Side-chain swaps in an antibody Fv modelled against a Roadblock/LC7 protein

The target was the Roadblock/LC7 domain-containing protein of a Euryarchaeota archaeon: MTMQAKEAIDKILHDLNNIRGIEASAALSRDGLLVSSTMTRNADILVAMSATMFGAAEVASRELDKGSLNRVIVETKNGLLIASGAGRKALLVVLVRDNSTLGHILLEMSKATEKMIDALENKGV

The starting Fv, numbered sequentially along each chain, was: VH: QVQLVESGGGVAQPGRSLRLSCAASGFTFSSSNMHWVRQAPGKGLEWVAGINPKSYAKYYTDSVKGRFTISRDNSRSTLYLDINSLRAEDTAVYYCARLTLILLPDDPNLWGLGTLVTVSS VL: DIQVTQSPSSLSAFVGDRVTITCRASQGIDSAVNWYQQKPGRAPKLLISSDDDLQRGVPSRFTASGSGTHFTLTISSLQPEDFATYYCQQWLFGLEYAFGGGTKVDIK

Structure prediction before any mutation:
Amino acid sequence: MTMQAKEAIDKILHDLNNIRGIEASAALSRDGLLVSSTMTRNADILVAMSATMFGAAEVASRELDKGSLNRVIVETKNGLLIASGAGRKALLVVLVRDNSTLGHILLEMSKATEKMIDALENKGV
Amino acid sequence: QVQLVESGGGVAQPGRSLRLSCAASGFTFSSSNMHWVRQAPGKGLEWVAGINPKSYAKYYTDSVKGRFTISRDNSRSTLYLDINSLRAEDTAVYYCARLTLILLPDDPNLWGLGTLVTVSS
Amino acid sequence: DIQVTQSPSSLSAFVGDRVTITCRASQGIDSAVNWYQQKPGRAPKLLISSDDDLQRGVPSRFTASGSGTHFTLTISSLQPEDFATYYCQQWLFGLEYAFGGGTKVDIK
């Protein structure tokens, strides 16, 4: 990953954090390595746990013939944790405090993962 | 200088134990996923074990589960592999490695030179 | 149970030949594949990732491609320094990785 790609991902997360209801966001590798975060602490714990949950859910989805996993949503008393694939190497994770506009949040996450894929996949010639 | 240096290899009898160590320098060890990879003489590479930065996720290849324990001491920038109930098929060069799906800027994929473990009766 | 197989296991080629090495995973997670070069008595060296991400000092004659369960490494014009053993490496799950069995490239 180039420094330009890292900076692009940093910007994607900062822009995503401006969406109403989103508390924090992180970009990580599917093997649980932090790439970028807007969190002030505990990002490494969140990243490792989210990678594990996403991987387990992906295996389950394939074993049940449901195909590739789209996202994992963890609903708690005080908010949501949402993990989405960003290509075959990366994940996007978002902490949601206010889910009254969940549909908009999911749409913005989908746009963010597309931008992350473009930044990470240096598919030039 | 960024490097990984393995030690603790040697000759051992079947059923005995060894501890391998890997000293890391020149990078932020405490933020890295760390791995052991082995290579039997004349054979291919075999991934053995992996551990995350905080040691709460540890993974092993099936042939070593229950016998090997991966661990780390972040204050000493050191990775360990405790090899118990040694078998002849554990004879290999053991590499310490930093493997990742995404190579961060200034965070290269990195391997040590390896330490040889020979299991013979 | 995901298995990674690599073919051929060995090949002989002349300098200047085009060489193709394949790596196949069993059905499962569509993940990226890394390619390593190893010379005798040395640790493996990361050569190229499947997305052609920057590996400084890797000659342009090396290219990688593939998706799903089928991946290739191509050397467009083999050079004397390319005679080595090549391994694919695939991420499986969590922190688990797997290596292909290797392809030894010898001088003919």

Every structure and binding outcome described here was computed, and none was measured.

The first variant swapped W to D at VL position 91, in CDR-L3, where the tryptophan had rested against target R30 and D31. The swap was predicted to hinder binding severely. No reliable pose emerged, but losing the ring and placing an acid near target D31 were both plausible costs.

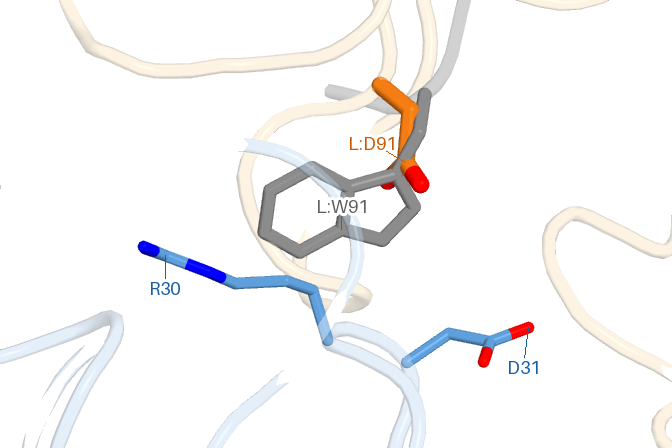
W to D at VL position 91 beside target R30 and D31, with the old side chain gray, the new one orange and target residues blue. Here and below, any dashes link polar atoms that lie close in one sampled model; only those that persist from model to model count as bonds in the text.

In CDR-H1, N to Y at VH position 33 replaced a residue hydrogen-bonded to the backbone of target D31. This weakened predicted binding. The tyrosine lay against target G32 and bonded to its backbone instead, while VL L95 lost contact with target D31, suggesting that the larger ring disturbed the fit around that aspartate.

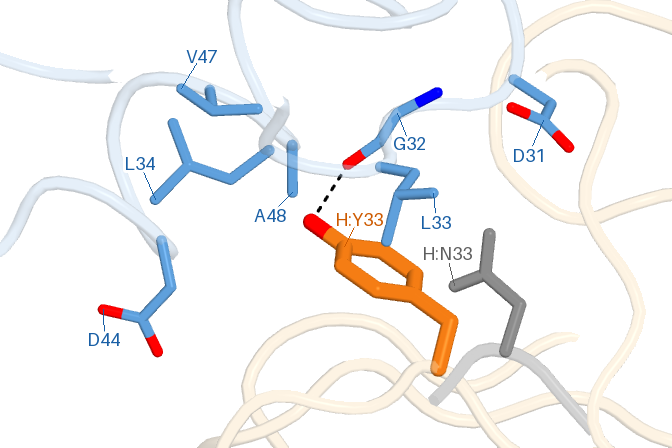
N to Y at VH position 33, with target D31, G32 and L33 among the residues shown.

Three VH swaps followed: Y to T at position 56 in CDR-H2, and L to K at 99 and D to Q at 107 in CDR-H3. The tyrosine had leaned on target I45, the leucine had grazed target D31, and the aspartate had no lasting contact. The set appeared highly detrimental to modelled binding. Without a dependable pose, the contacts offered no explanation.

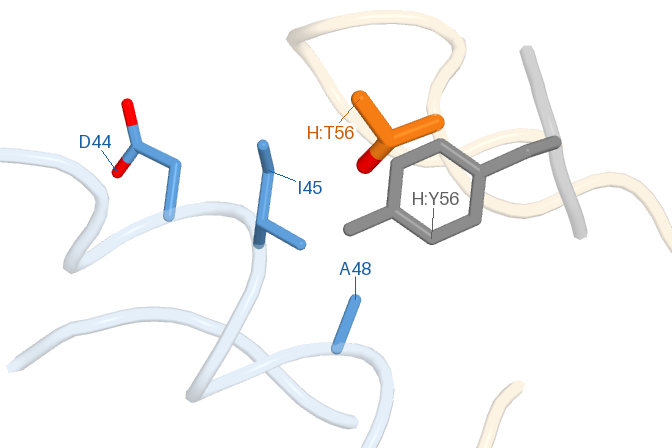
Y to T at VH position 56, near target D44, I45 and A48.

The next variant combined N to D at VH position 52 (CDR-H2), I to T at VL position 29 (CDR-L1) and S to E at VL position 49 (framework). The old residues had only brushed target A48, R62 and K89, respectively. Bearing these swaps, the binder was predicted to bind with about the same strength. The glutamate hydrogen-bonded to the backbone of target M1 and VH L101 reached target K89, but VH I102 left target V35, perhaps offsetting the gains.

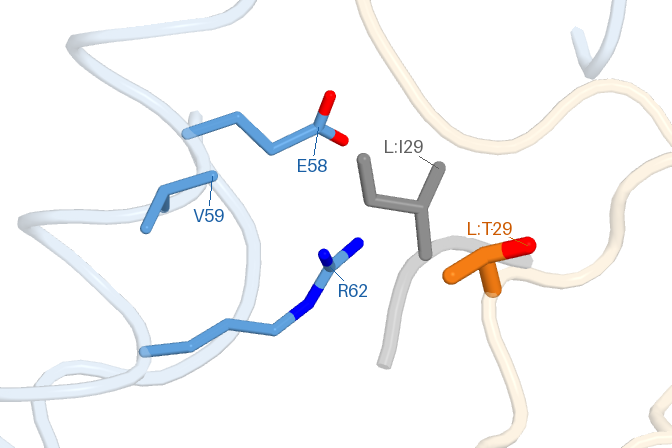
I to T at VL position 29, near target E58, V59 and R62.

In CDR-H3, L to R at VH position 101 and P to Y at 105 accompanied I to Y at VL position 29. The leucine had engaged target R30 and D31, the proline M3, and the isoleucine, faintly, R62. Computed binding afterwards was essentially the same. The arginine hydrogen-bonded to the backbone of target R88, and VL Y29 reached target V59 and R62. Possibly balancing this, VH Y105 found no partner and VH I102 lost target M1, V35 and A90.

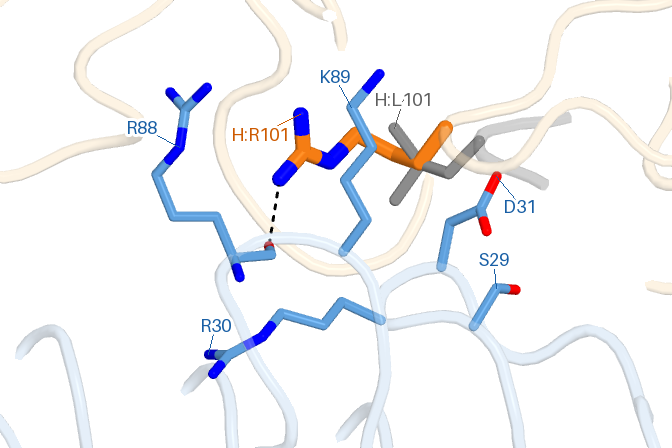
L to R at VH position 101, among target S29, R30, D31, R88 and K89.

L to K at VH position 99, on the fringe of target D31, was then evaluated alone. The result was predicted to bind about as tightly as the running best, still the starting design. The lysine remained equally peripheral. Its tolerance suggested that the earlier triple swap had suffered from the changes at VH 56 or 107, or from the combination.

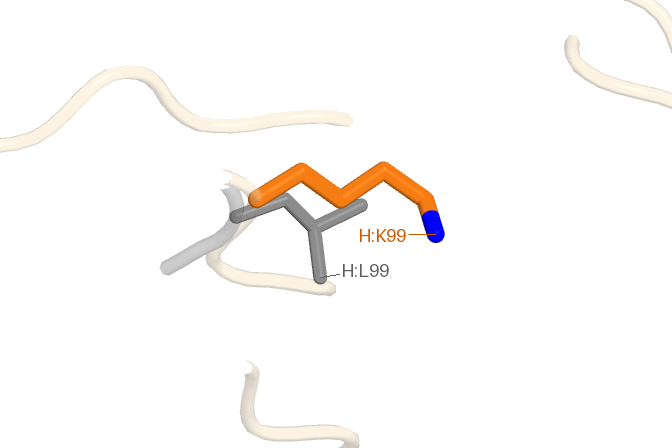
L to K at VH position 99, with no target residue near enough to draw.

Y to I at VH position 56 removed the ring that had lain against target I45. The swap was predicted to help binding, and this variant became the running best. The isoleucine settled against target M49, although VH I102 lost target V35, A90 and L120. An aliphatic side chain probably suited this nonpolar stretch of helix better than tyrosine had.

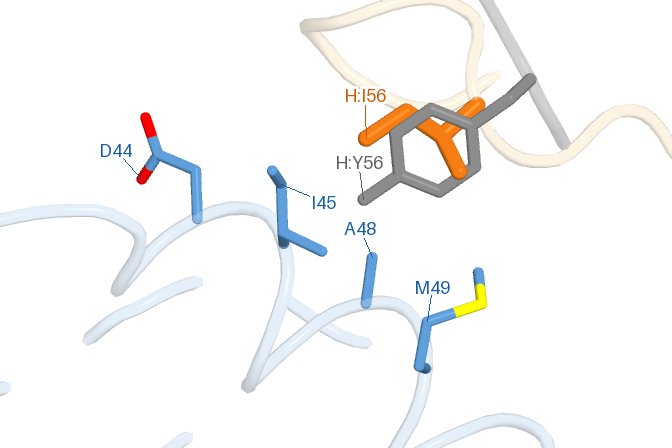
Y to I at VH position 56, beside target D44, I45, A48 and M49.

On this background, W to D at VL position 91 again removed the tryptophan, here resting on target R30. It greatly weakened computed binding. The aspartate held no stable contact, the pose moved, and VL D30 lost its salt bridge to target R88. The ring therefore seemed to help position the whole Fv.

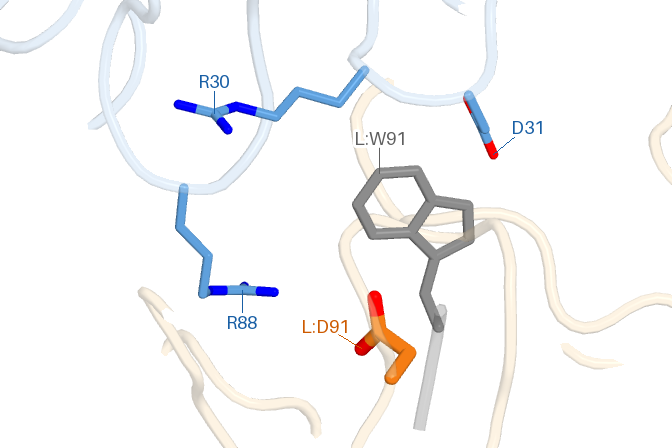
W to D at VL position 91, with target R30, D31 and R88.

Another variant joined I to L at VH position 56, L to S at VH position 104 (CDR-H3) and F to V at VL position 93 (CDR-L3). The outgoing residues had covered target M49, M1, and the G55 and V59 patch, respectively. The set appeared beneficial to predicted binding, and all three swaps were carried forward. Each new residue kept those partners, and the serine added a hydrogen bond to the backbone of target M1. That bond may have contributed, but no swap was tested alone.

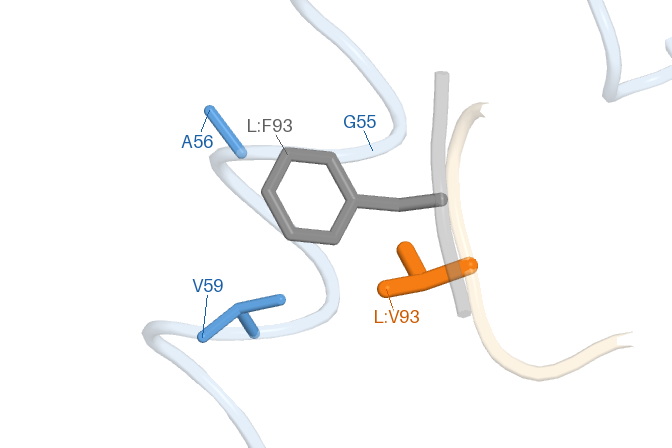
F to V at VL position 93, facing target G55, A56 and V59.

A to Y at VH position 57, in CDR-H2, was paired with P to V at VH position 105; the old residues had scarcely reached target T52 and M1, respectively. With both swaps, the binder was predicted to bind more strongly and became the running best. The tyrosine spread across target A48, M49 and T52, while the valine stayed marginal. The backbone of VH L101 also gained a hydrogen bond to target K89, and VL D53 met target K123. Fuller coverage of the helix was a likely reason, though the swaps were not separated.

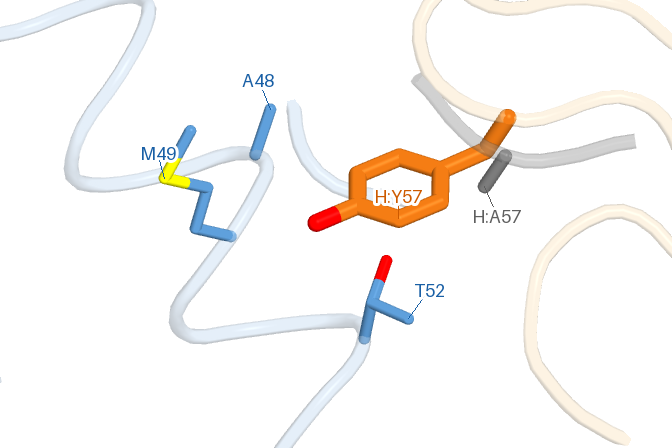
A to Y at VH position 57, beside target A48, M49 and T52.

Next came I to L at VH position 102 (CDR-H3) with D to G at VL position 52 (CDR-L2). The isoleucine had sat against target S29 and K89, and the aspartate had skimmed target K123. Predicted binding after these swaps was weaker. The leucine kept both partners, whereas the glycine had none. Lost charge attraction or a more flexible loop might have been responsible.

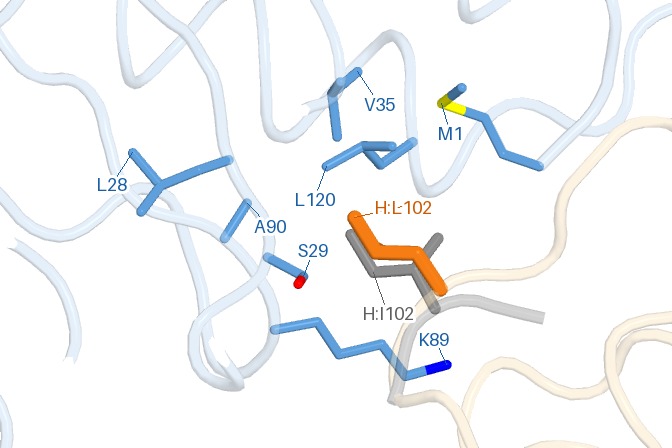
I to L at VH position 102, with target residues including S29, V35 and K89.

T to S at VH position 100 (CDR-H3) and V back to P at 105 were evaluated with L to Y at VL position 92 (CDR-L3). The threonine had lightly touched target D31 and L33 and the valine target M1, while the leucine had no consistent partner. The variant was predicted to bind about as tightly as the running best. Both VH positions stayed peripheral, and the tyrosine's new contact with target V59 may have been offset by VH L101 no longer lying against target K89.

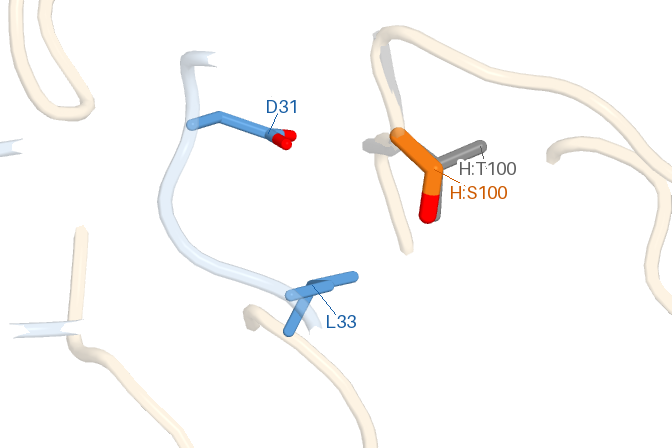
T to S at VH position 100, near target D31 and L33.

Y to H at VH position 57 and L to Y at 103 (CDR-H3) came with A to R at VL position 32 (CDR-L1). The old tyrosine had spanned target A48, M49 and T52, the leucine had bonded backbone to backbone with target M1, and the alanine had grazed target R88 and K89. Together the swaps were predicted to hinder binding greatly. The backbone bond survived, but the histidine held only target T52, the arginine pressed against target R88, and VH L101 lost target K89. Reduced helix coverage and repulsion between positive charges were both possible causes.

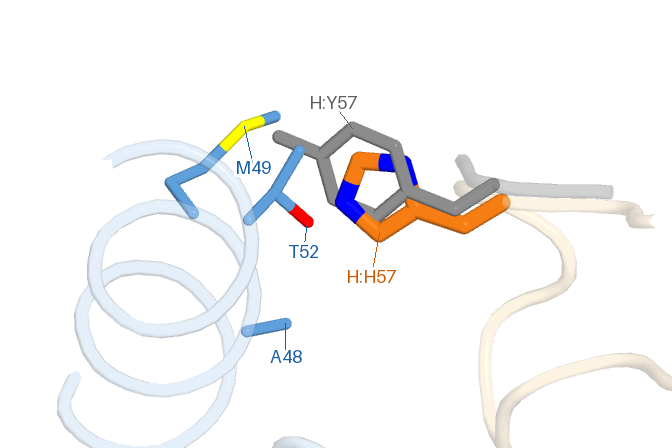
Y to H at VH position 57, beside target A48, M49 and T52.

I to L at VH position 102, against target S29 and K89, then returned alone. It left modelled binding effectively unchanged. The leucine retained both contacts, although VH L101 lost its hydrogen bond to target K89 and VL D53 parted from target K123. The earlier decline thus probably arose from the glycine at VL 52, alone or in combination.

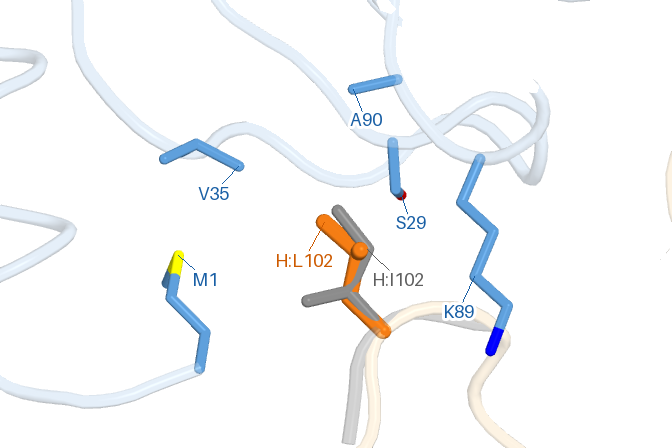
I to L at VH position 102, among target M1, S29, V35, K89 and A90.

L to I at VH position 103 and A to V at VL position 32 altered the backbone partner of target M1 and the small residue bordering target R88 and K89. The pair appeared inconsequential for predicted binding. The bond to target M1 persisted, as might be expected of a main-chain interaction. The valine met target R88 and K89 more fully, perhaps compensating for the lost hydrogen bond between VH L101 and that lysine.

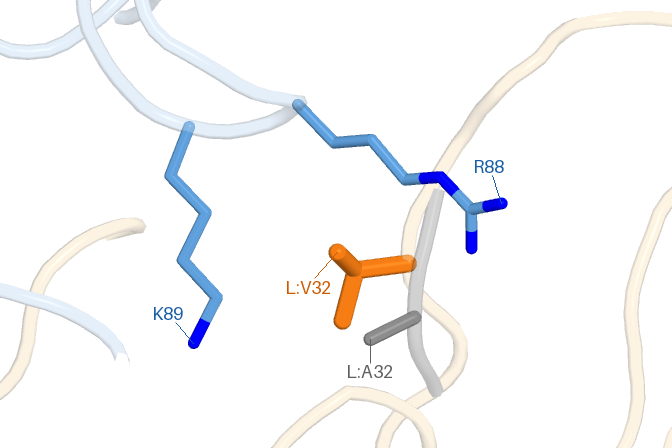
A to V at VL position 32, beside target R88 and K89.

A to V at VL position 32 recurred with V to G at VL position 93, whose side chain had covered target G55 and V59. Carrying both, the binder had much the same predicted strength. The glycine made no lasting contact and VL D30 lost its salt bridge, among other losses. New contacts may have compensated, since VL V32 met target K89 and the backbone of VL S31 bonded to target R88.

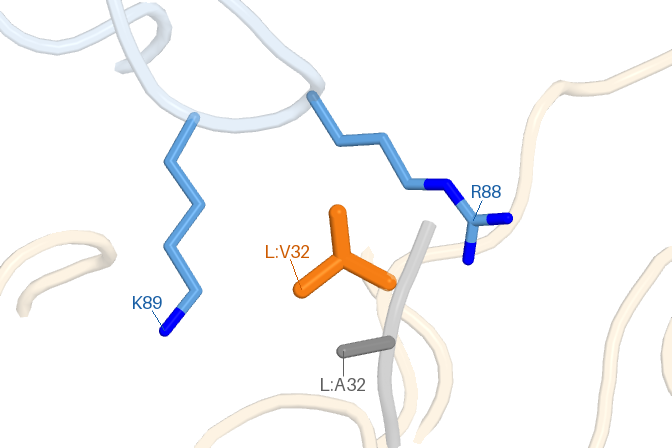
A to V at VL position 32, shown with target R88 and K89.

Y to N at VH position 57 was combined with G to Y at VL position 28 (CDR-L1) and W to Q at VL position 91. The old tyrosine had covered target A48, M49 and T52, the glycine backbone had bonded to target R62, and the tryptophan had rested on target R30. Computed binding afterwards was weaker. VL Y28 engaged target V59, R62 and E63, and VL Q91 engaged target R30 and D31. However, the asparagine hardly reached the helix, VH L101 lost its backbone hydrogen bonds, and VL D51 lost its salt bridge to target K89. These losses seemingly outweighed the gains.

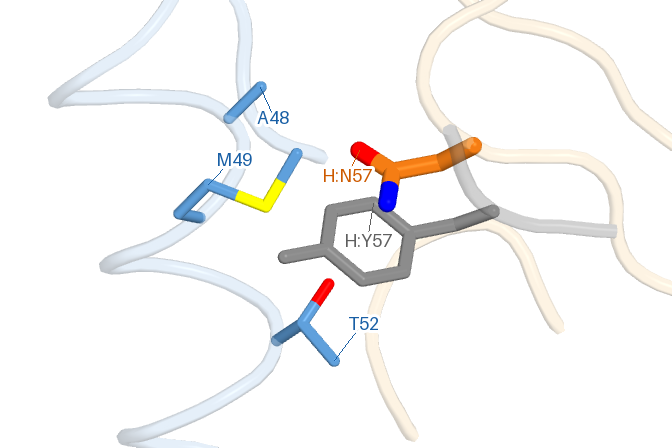
Y to N at VH position 57, beside target A48, M49 and T52.

The best design overall was the tenth variant, predicted to bind far better than the start. It carried VH L56, Y57, S104 and V105, together with VL V93: VH: QVQLVESGGGVAQPGRSLRLSCAASGFTFSSSNMHWVRQAPGKGLEWVAGINPKSLYKYYTDSVKGRFTISRDNSRSTLYLDINSLRAEDTAVYYCARLTLILSVDDPNLWGLGTLVTVSS VL: DIQVTQSPSSLSAFVGDRVTITCRASQGIDSAVNWYQQKPGRAPKLLISSDDDLQRGVPSRFTASGSGTHFTLTISSLQPEDFATYYCQQWLVGLEYAFGGGTKVDIK

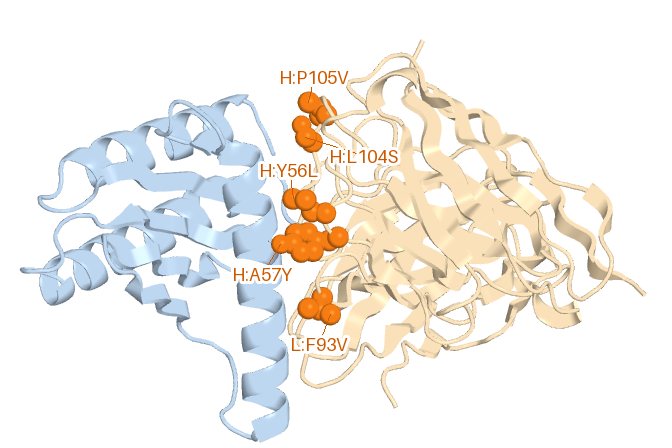
The final complex, with the target pale blue, the binder pale orange and the side chains that differ from the start as orange spheres.

Taken together, the predictions favored nonpolar coverage of the target helix at A48, M49 and T52, with an aliphatic residue at VH 56 and, on evidence from combined swaps, tyrosine at VH 57. Around target R30 and D31 they favored tryptophan at VL 91 and the compact asparagine at VH 33, with the backbone of VH 101 bonding to target D31 and K89. The acidic VL D30 and D51 complemented target R88 and K89, while the backbone of VH 103 and a serine at VH 104 held target M1. Either isoleucine or leucine served at VH 102, and added contacts near target V59 brought no evident gain.

The predictions disfavored aspartate at VL 91 most clearly, and also tyrosine at VH 33. Smaller polar residues at VH 56 or 57, arginine at VL 32 and glycine at VL 52 also seemed best avoided, although each appeared only alongside other swaps.